# A minibinder against a Sulfuricurvum nucleotidyltransferase family protein

The starting design was a 91-residue minibinder that laid its second and third helices against a nucleotidyltransferase family protein from unclassified Sulfuricurvum. All structures and outcomes here were computed, so they describe predicted interface quality and were never tested by experiment.

Target sequence: MTKSLILNFLQQNKEMIKTKYQVKQIGLFGSYVKGLETDESDIDILVDMPSSFDNYYDLKEFLESSLQKRVDLGLIGTVREHLKEKILSEVEYVR

Starting design: SYKIVKKEGKKLLKKLEKILKKAEDLGLDEDNEEFKEAKIAIKMLKDIKKKIKEALKAGKGGKKRLKRLSKGSGKFLENLISIVEDAIARQ

Predicted complex (target, then binder):
């Protein structure tokens, strides 16, 4: 599992993800975007989406089943302010 | 195992009820540039609280949903609670 494979997957599924889960933006950050991942690394994904727990968890399950790895799915609106600058500086959004 | 999941669900529900009431009494769920993260977290916790109540009313048929709401959301849920608790503490 690599950065390019994850970003290509997100790009190919972006319209379905946006429509089904009401996602405005989705991107990759963390170890995979930086090329520092190990086989133990979770995939760090940032989303802009409404505060719906069902949509959040359904999206998380879709991503995990599709990528066959654990996904740490973060809502941009609940990212702690002291982490926000770092995460936004490294995140790579699709389209 | 339903008995354990139900007990944990009720414990979480009580915790959310206390935190959300205090946040509402302090006006943290209203539009405010200073507390916009807390407003978002409160809205999500209200949704989770409502769904825990619904899952508890469903009895054994709600076991999977109740487990999802309490254990499956672990780190995400802890972060939401922490945001609201920090906002309360700053008042």
């Amino acid at each position: 599992m690599t950065k390019s494979l994850i970003l290509n997957f997100l790009q190919q599924n972006k319209e379905m993800i946006k429509t089904k889960y009401q996602v405005k933006q989705i991107g990759l950050f963390g170890s995979y975007v930086k090329g520092l991942e190990t086989d133990e690394s979770d995939i760090d994904i940032l989303v802009d989406m409404p505060s719906s727990f069902d949509n959040y968890y359904d999206l998380k399950e879709f991503l995990e089943s599709s990528l066959q790895k654990r996904v740490d799915l973060g809502l941009i609106g609940t990212v702690r302010e002291h982490l926000k600058e770092k995460i936004l500086s490294e995140v790579e959004y699709v389209r | 195992s339903y008995k354990i999941v139900k007990k944990e669900g009720k414990k979480l529900l009580k915790k959310l009820e206390k935190i959300l009431k205090k946040a509402e009494d302090l006006g943290l769920d209203e539009d405010n540039e200073e507390f916009k993260e807390a407003k978002i977290a409160i809205k999500m916790l209200k949704d989770i609280k409502k769904k825990i109540k619904e899952a508890l009313k469903a009895g054994k048929g709600g076991k999977k949903r109740l487990k999802r709401l309490s254990k499956g959301s672990g780190k995400f849920l802890e972060n939401l609670i922490s945001i609201v608790e920090d906002a309360i503490a700053r008042q």

The binder's Met44, Ile48, Leu69 and Ser73 surrounded the target's Phe53, while its Asp47 hydrogen-bonded to that residue's backbone. Binder residues Ile40, Leu80 and Ile83 gathered around the target's Thr78. Salt bridges ran from the binder's Lys51, Arg65, Arg68 and Lys75 to acidic target residues, and from its Asp86 to the target's Arg80.

## The surfaces at the target's Thr78 and Tyr56

The first design, with valine in place of Ile40 on the binder's second helix, scored above the start and became the current lead. Valine still touched the target's Gly77 and Thr78. The binder's Glu37 came to rest on Thr78, while its Asn79 lost a hydrogen bond there. The shorter side chain may have fitted this surface more comfortably.

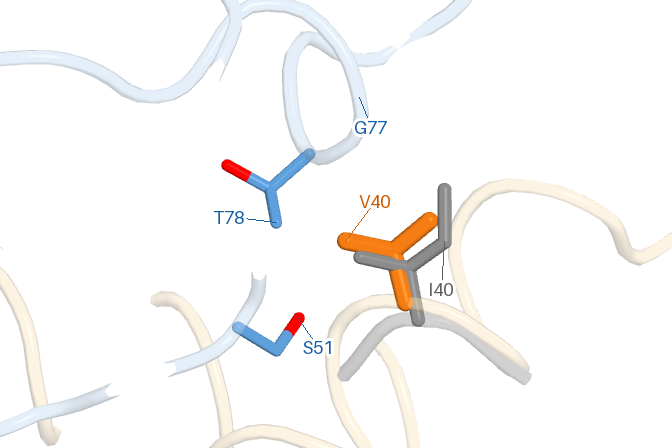
Valine (orange) in place of Ile40 (gray), with the target's Ser51, Gly77 and Thr78 (blue). The close-ups each come from a single predicted structure, whose polar contacts are dashed; the discussion ignores those that don't recur across predictions.

Histidine in place of Phe76, on the third helix, scored far below the current lead. Phenylalanine had spanned the target's Tyr56 and Leu75, but histidine reached only Tyr56, and the binder's Met44 traded the target's Ser52 and Phe53 for Leu75. A smaller, more polar ring probably covered this hydrophobic patch poorly.

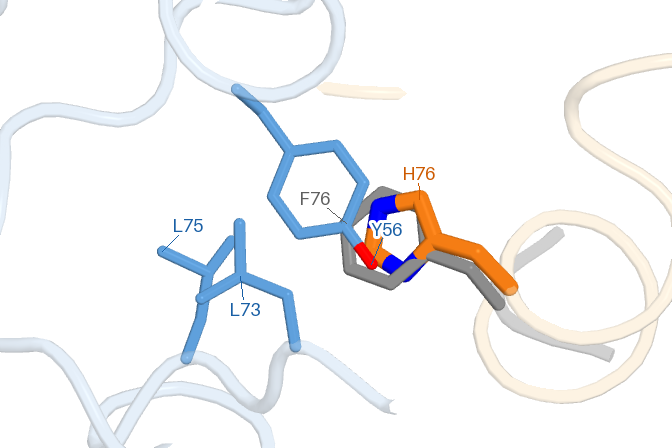
Histidine in place of Phe76, with the target's Tyr56, Leu73 and Leu75.

The next design paired phenylalanine in place of Lys43 with histidine in place of Phe76, and scored far below the current lead. Lys43 had rested against the target's Ser51. The variant could not be placed reliably, so its contacts were unknown.

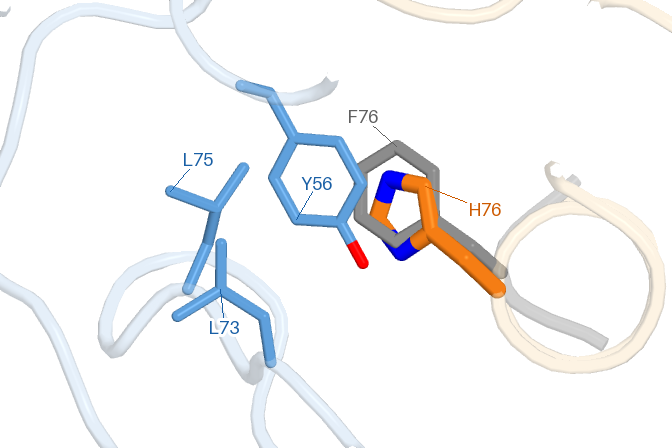
Histidine in place of Phe76, beside the target's Tyr56, Leu73 and Leu75.

## Around the target's Phe53 and Asp54

With tryptophan in place of Asp47, on the second helix, the design scored far below the current lead. No dependable binding arrangement emerged. Aspartate had accepted a hydrogen bond from the backbone of the target's Phe53, a role that a bulky indole presumably could not fill.

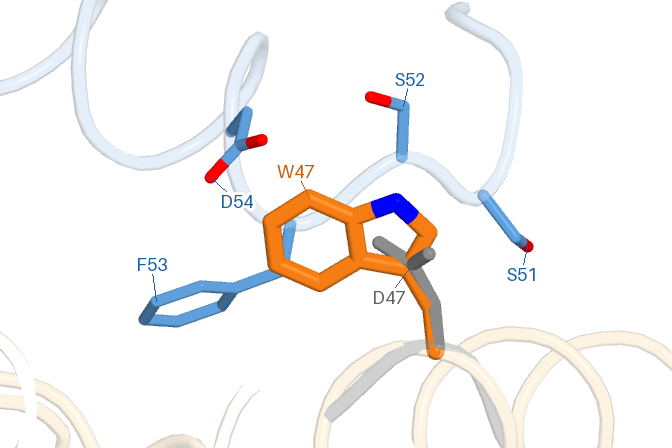
Tryptophan in place of Asp47, overlaid on the earlier pose beside the target's Ser51 to Asp54.

Arginine in place of Lys51, threonine in place of Arg65 and arginine in place of Leu69 together scored far below the current lead. Arg51 kept a salt bridge to the target's Asp54, whereas Thr65 lost one. Both touched the target's Phe53, but the binder's Arg69 and Ser73 left it. Introducing charge beside that ring may have been costly, though no mutation was tested alone.

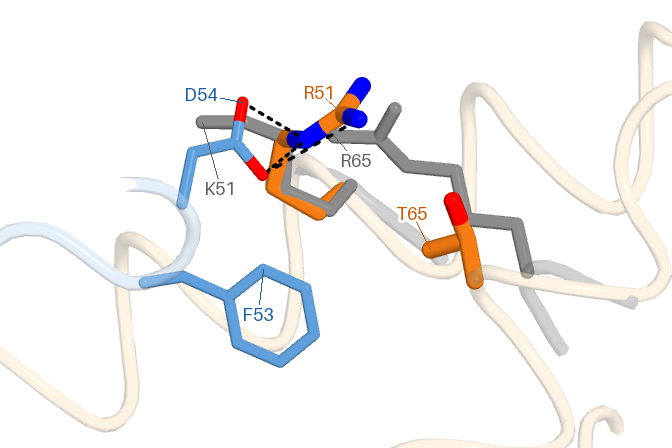
Arginine in place of Lys51 and threonine in place of Arg65, with the target's Phe53 and Asp54.

A design with glycine in place of Lys43 and glutamate in place of Asp47 scored below the current lead. Glycine gave up the contact with the target's Ser51. Glutamate kept the backbone hydrogen bond but brought its charge near the target's Asp54. Either that repulsion or a helix loosened by glycine could have contributed.

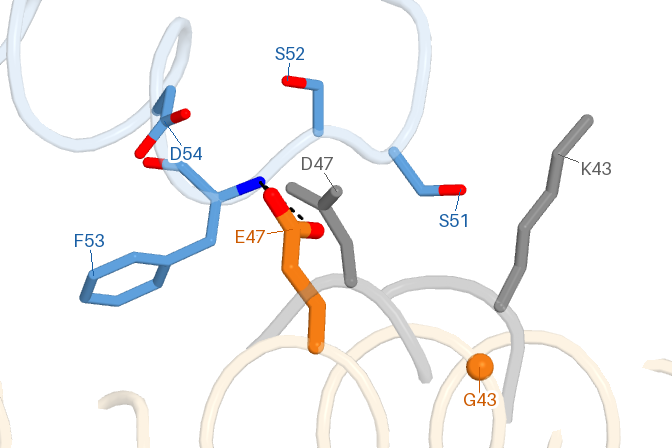
Glutamate in place of Asp47 and glycine in place of Lys43, with the target's Ser51 to Asp54.

Next came asparagine in place of Asp47, glutamine in place of Arg65 and leucine in place of Ser73, which scored far below the current lead. Leu73 reached the target's Tyr57 as well as Phe53, but Asn47 lost the backbone hydrogen bond and Gln65 the salt bridge. The added packing apparently did not make up for those polar links.

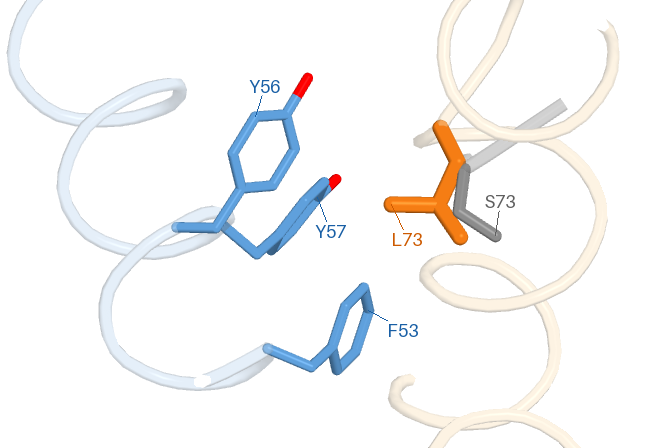
Leucine in place of Ser73, with the target's Phe53, Tyr56 and Tyr57.

Combining tyrosine in place of Lys36, threonine in place of Asp47 and methionine in place of Leu69 gave a design that scored far below the current lead. Two of these mutations altered partners of the target's Phe53, but the modelled complex was too uncertain to show what followed.

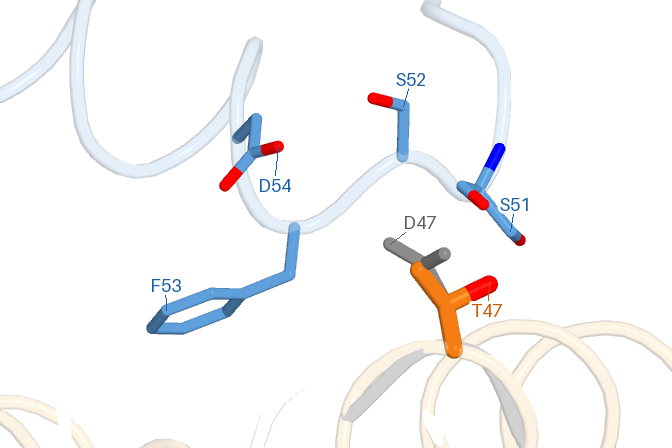
Threonine in place of Asp47, overlaid on the earlier pose beside the target's Ser51 to Asp54.

Serine in place of Lys43 with asparagine in place of Asp47 scored far below the current lead. The binder's position was again unresolved. Asparagine has aspartate's size without its charge, which suggested that the charge mattered, although Ser43 could have shared the blame.

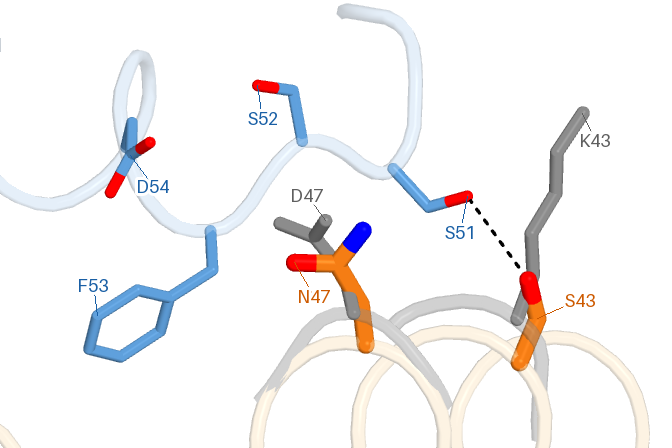
Asparagine in place of Asp47 and serine in place of Lys43, with the target's Ser51 to Asp54.

## The target's Glu81 edge and aromatic centre

Glutamate in place of Lys36 with threonine in place of Leu69 scored above the current lead, and both mutations were carried forward. Lys36, on the second helix, had sat near the target's Lys84, while Glu36 made no lasting contact. Thr69 still touched the target's Phe53. Relief of charge repulsion was a plausible reason, but the two mutations were not separated.

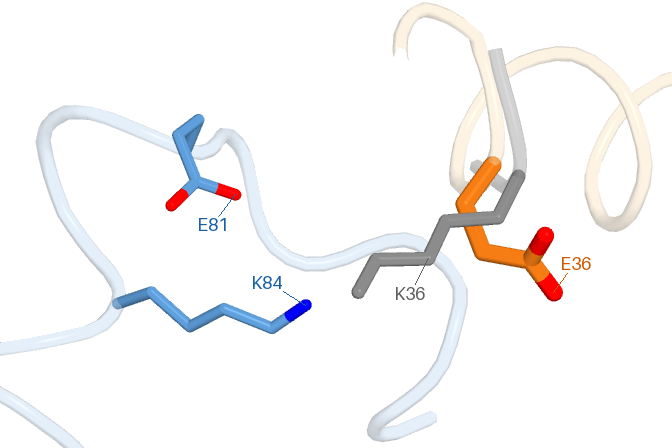
Glutamate in place of Lys36, with the target's Glu81 and Lys84.

With proline in place of Glu37 and histidine in place of Phe76, the design scored below the current lead. Pro37 removed a negative charge near the target's Glu81 and leaned on its Thr78. His76 hydrogen-bonded to the target's Tyr56 and touched Tyr57 but left Leu75, and the binder's Met44 again lost the target's Ser52 and Phe53. This echoed the losses seen with histidine alone.

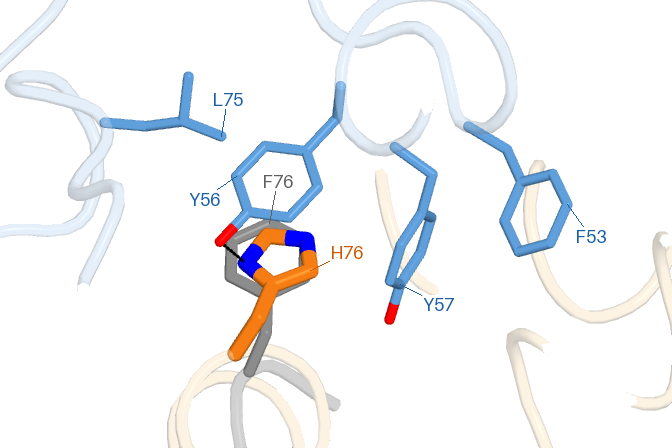
Histidine in place of Phe76, with the target's Phe53, Tyr56, Tyr57 and Leu75.

Phenylalanine in place of Lys43, serine in place of Asp47 and tyrosine in place of Leu80 scored far below the current lead. The original residues had met the target's Ser51, Phe53 and Thr78, respectively. Without a trustworthy model of the complex, the cause stayed open.

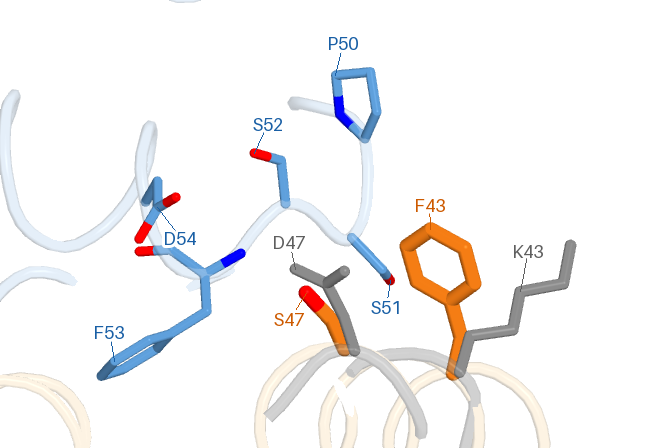
Phenylalanine in place of Lys43 and serine in place of Asp47, overlaid on the earlier pose beside the target's Pro50 to Asp54.

A single mutation, leucine in place of Ile48, scored below the current lead. Both side chains pressed on the target's Phe53, but the binder's Ser73 lost touch with it. Packing around this ring seemed sensitive even to side-chain branching.

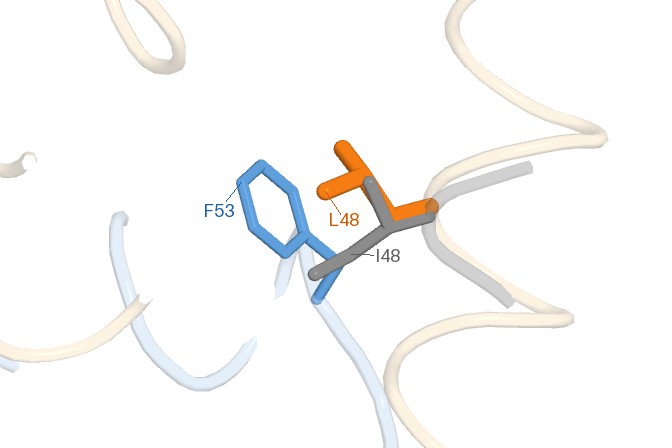
Leucine in place of Ile48, with the target's Phe53.

Tyrosine in place of Arg65, on the third helix, scored far below the current lead. Arg65 had no stable target contact in that lead, and tyrosine only grazed the target's Phe53 and Asp54. However, the binder's Asp47 lost its hydrogen bond, and its Met44 and Lys51 lost some packing. The rigid ring may have disturbed how the second helix sat.

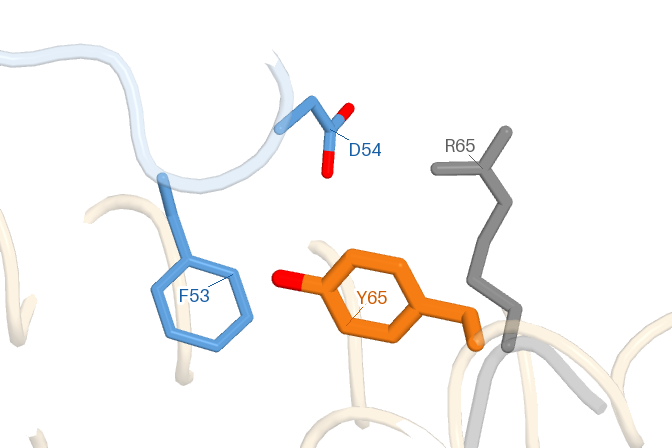
Tyrosine in place of Arg65, with the target's Phe53 and Asp54.

## From the target's Leu75 to its Arg80 loop

The design with aspartate in place of Glu37 scored below the current lead. Glutamate had been near the target's Glu81, whereas aspartate merely brushed its Gly77. These contacts did not explain the drop.

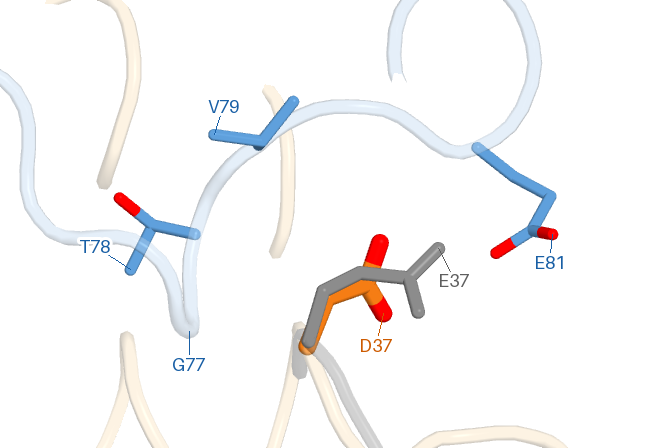
Aspartate in place of Glu37, with the target's Gly77, Thr78, Val79 and Glu81.

Arginine in place of Lys51 with tryptophan in place of Ile83 scored far below the current lead. Ile83 had fitted against the target's Thr78 and Arg80, and the variant found no convincing placement. Since Arg51 had preserved its salt bridge earlier, tryptophan's bulk was a suspect, though both designs containing Arg51 fared badly.

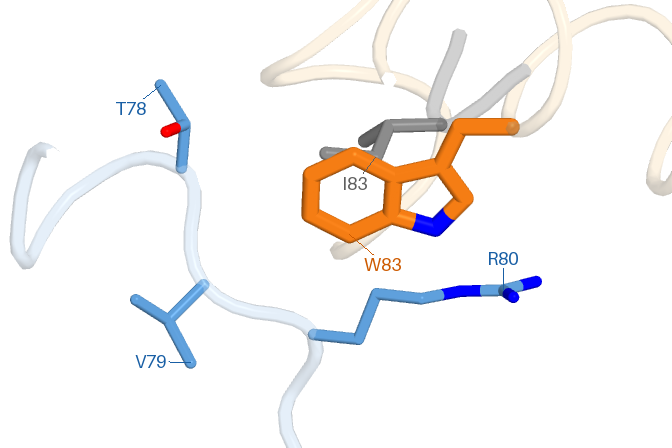
Tryptophan in place of Ile83, with the target's Thr78, Val79 and Arg80.

Proline in place of Glu37, leucine in place of Ala41 and leucine in place of Thr69 together scored far above the current lead and replaced it. Pro37 exchanged a like-charge encounter for packing against the target's Thr78 and Val79. Leu41 settled on Thr78, which alanine had scarcely reached, and the restored Leu69 stayed against the target's Phe53.

The binder's Val40 and Lys75 also gained hydrogen bonds to the target's Ser51 and Leu73, respectively, while its Leu80 and Ile83 released Thr78. Closer nonpolar seating of the second helix may have driven the gain, but no single mutation could be credited.

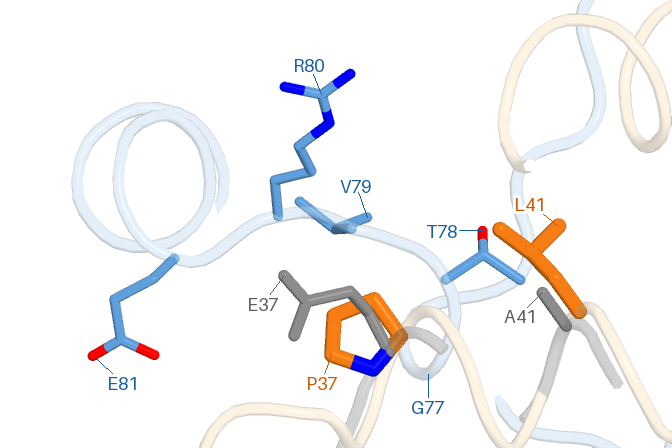
Proline in place of Glu37 and leucine in place of Ala41, with the target's Gly77 to Glu81.

A design with lysine in place of Gly61, histidine in place of Phe76 and aspartate in place of Ser82, all on the third helix, scored below the current lead. Position 61 still made no lasting contact, and Asp82 lost serine's hydrogen bond to the target's Arg80. His76 again let go of the target's Leu75, and the binder's Met44 shifted as before, which probably contributed.

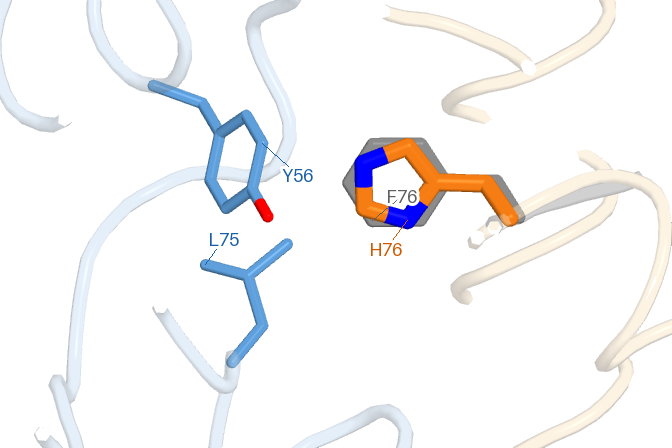
Histidine in place of Phe76, with the target's Tyr56 and Leu75.

## The whole interface

The best design carried glutamate in place of Lys36, proline in place of Glu37, valine in place of Ile40 and leucine in place of Ala41. It scored far above the start, and its interface was predicted with confidence.

Final design: SYKIVKKEGKKLLKKLEKILKKAEDLGLDEDNEEFEPAKVLIKMLKDIKKKIKEALKAGKGGKKRLKRLSKGSGKFLENLISIVEDAIARQ

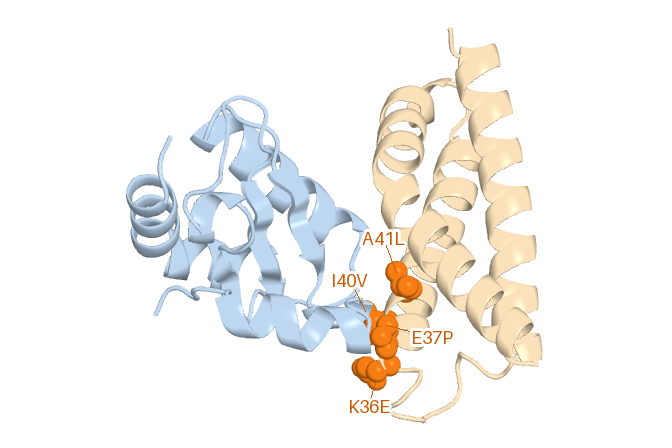
The final complex, with the target pale blue, the binder pale orange and the mutated side chains as orange spheres.

The predictions favored a nonpolar cradle of binder residues Met44, Ile48 and Leu69 around the target's Phe53, although threonine was tolerated at 69. They also favored the binder's Asp47 at the Phe53 backbone and its Phe76 across the target's Tyr56 and Leu75. Near the target's Thr78, the preferred binder combination was nonpolar Pro37, Val40 and Leu41, preceded by Glu36.

Complementary charges completed the modelled interface. The binder's Lys51 and Arg65 met the target's Asp54, Arg68 met Asp58 and Glu61, Lys75 met Asp72, and Asp86 met Arg80. The predictions disfavored every design that replaced the binder's Asp47 or put histidine at 76, as well as aspartate at 37, leucine at 48 and tyrosine at 65. Large aromatics at binder positions 43, 80 and 83 also looked best avoided, though they were tried only alongside other mutations.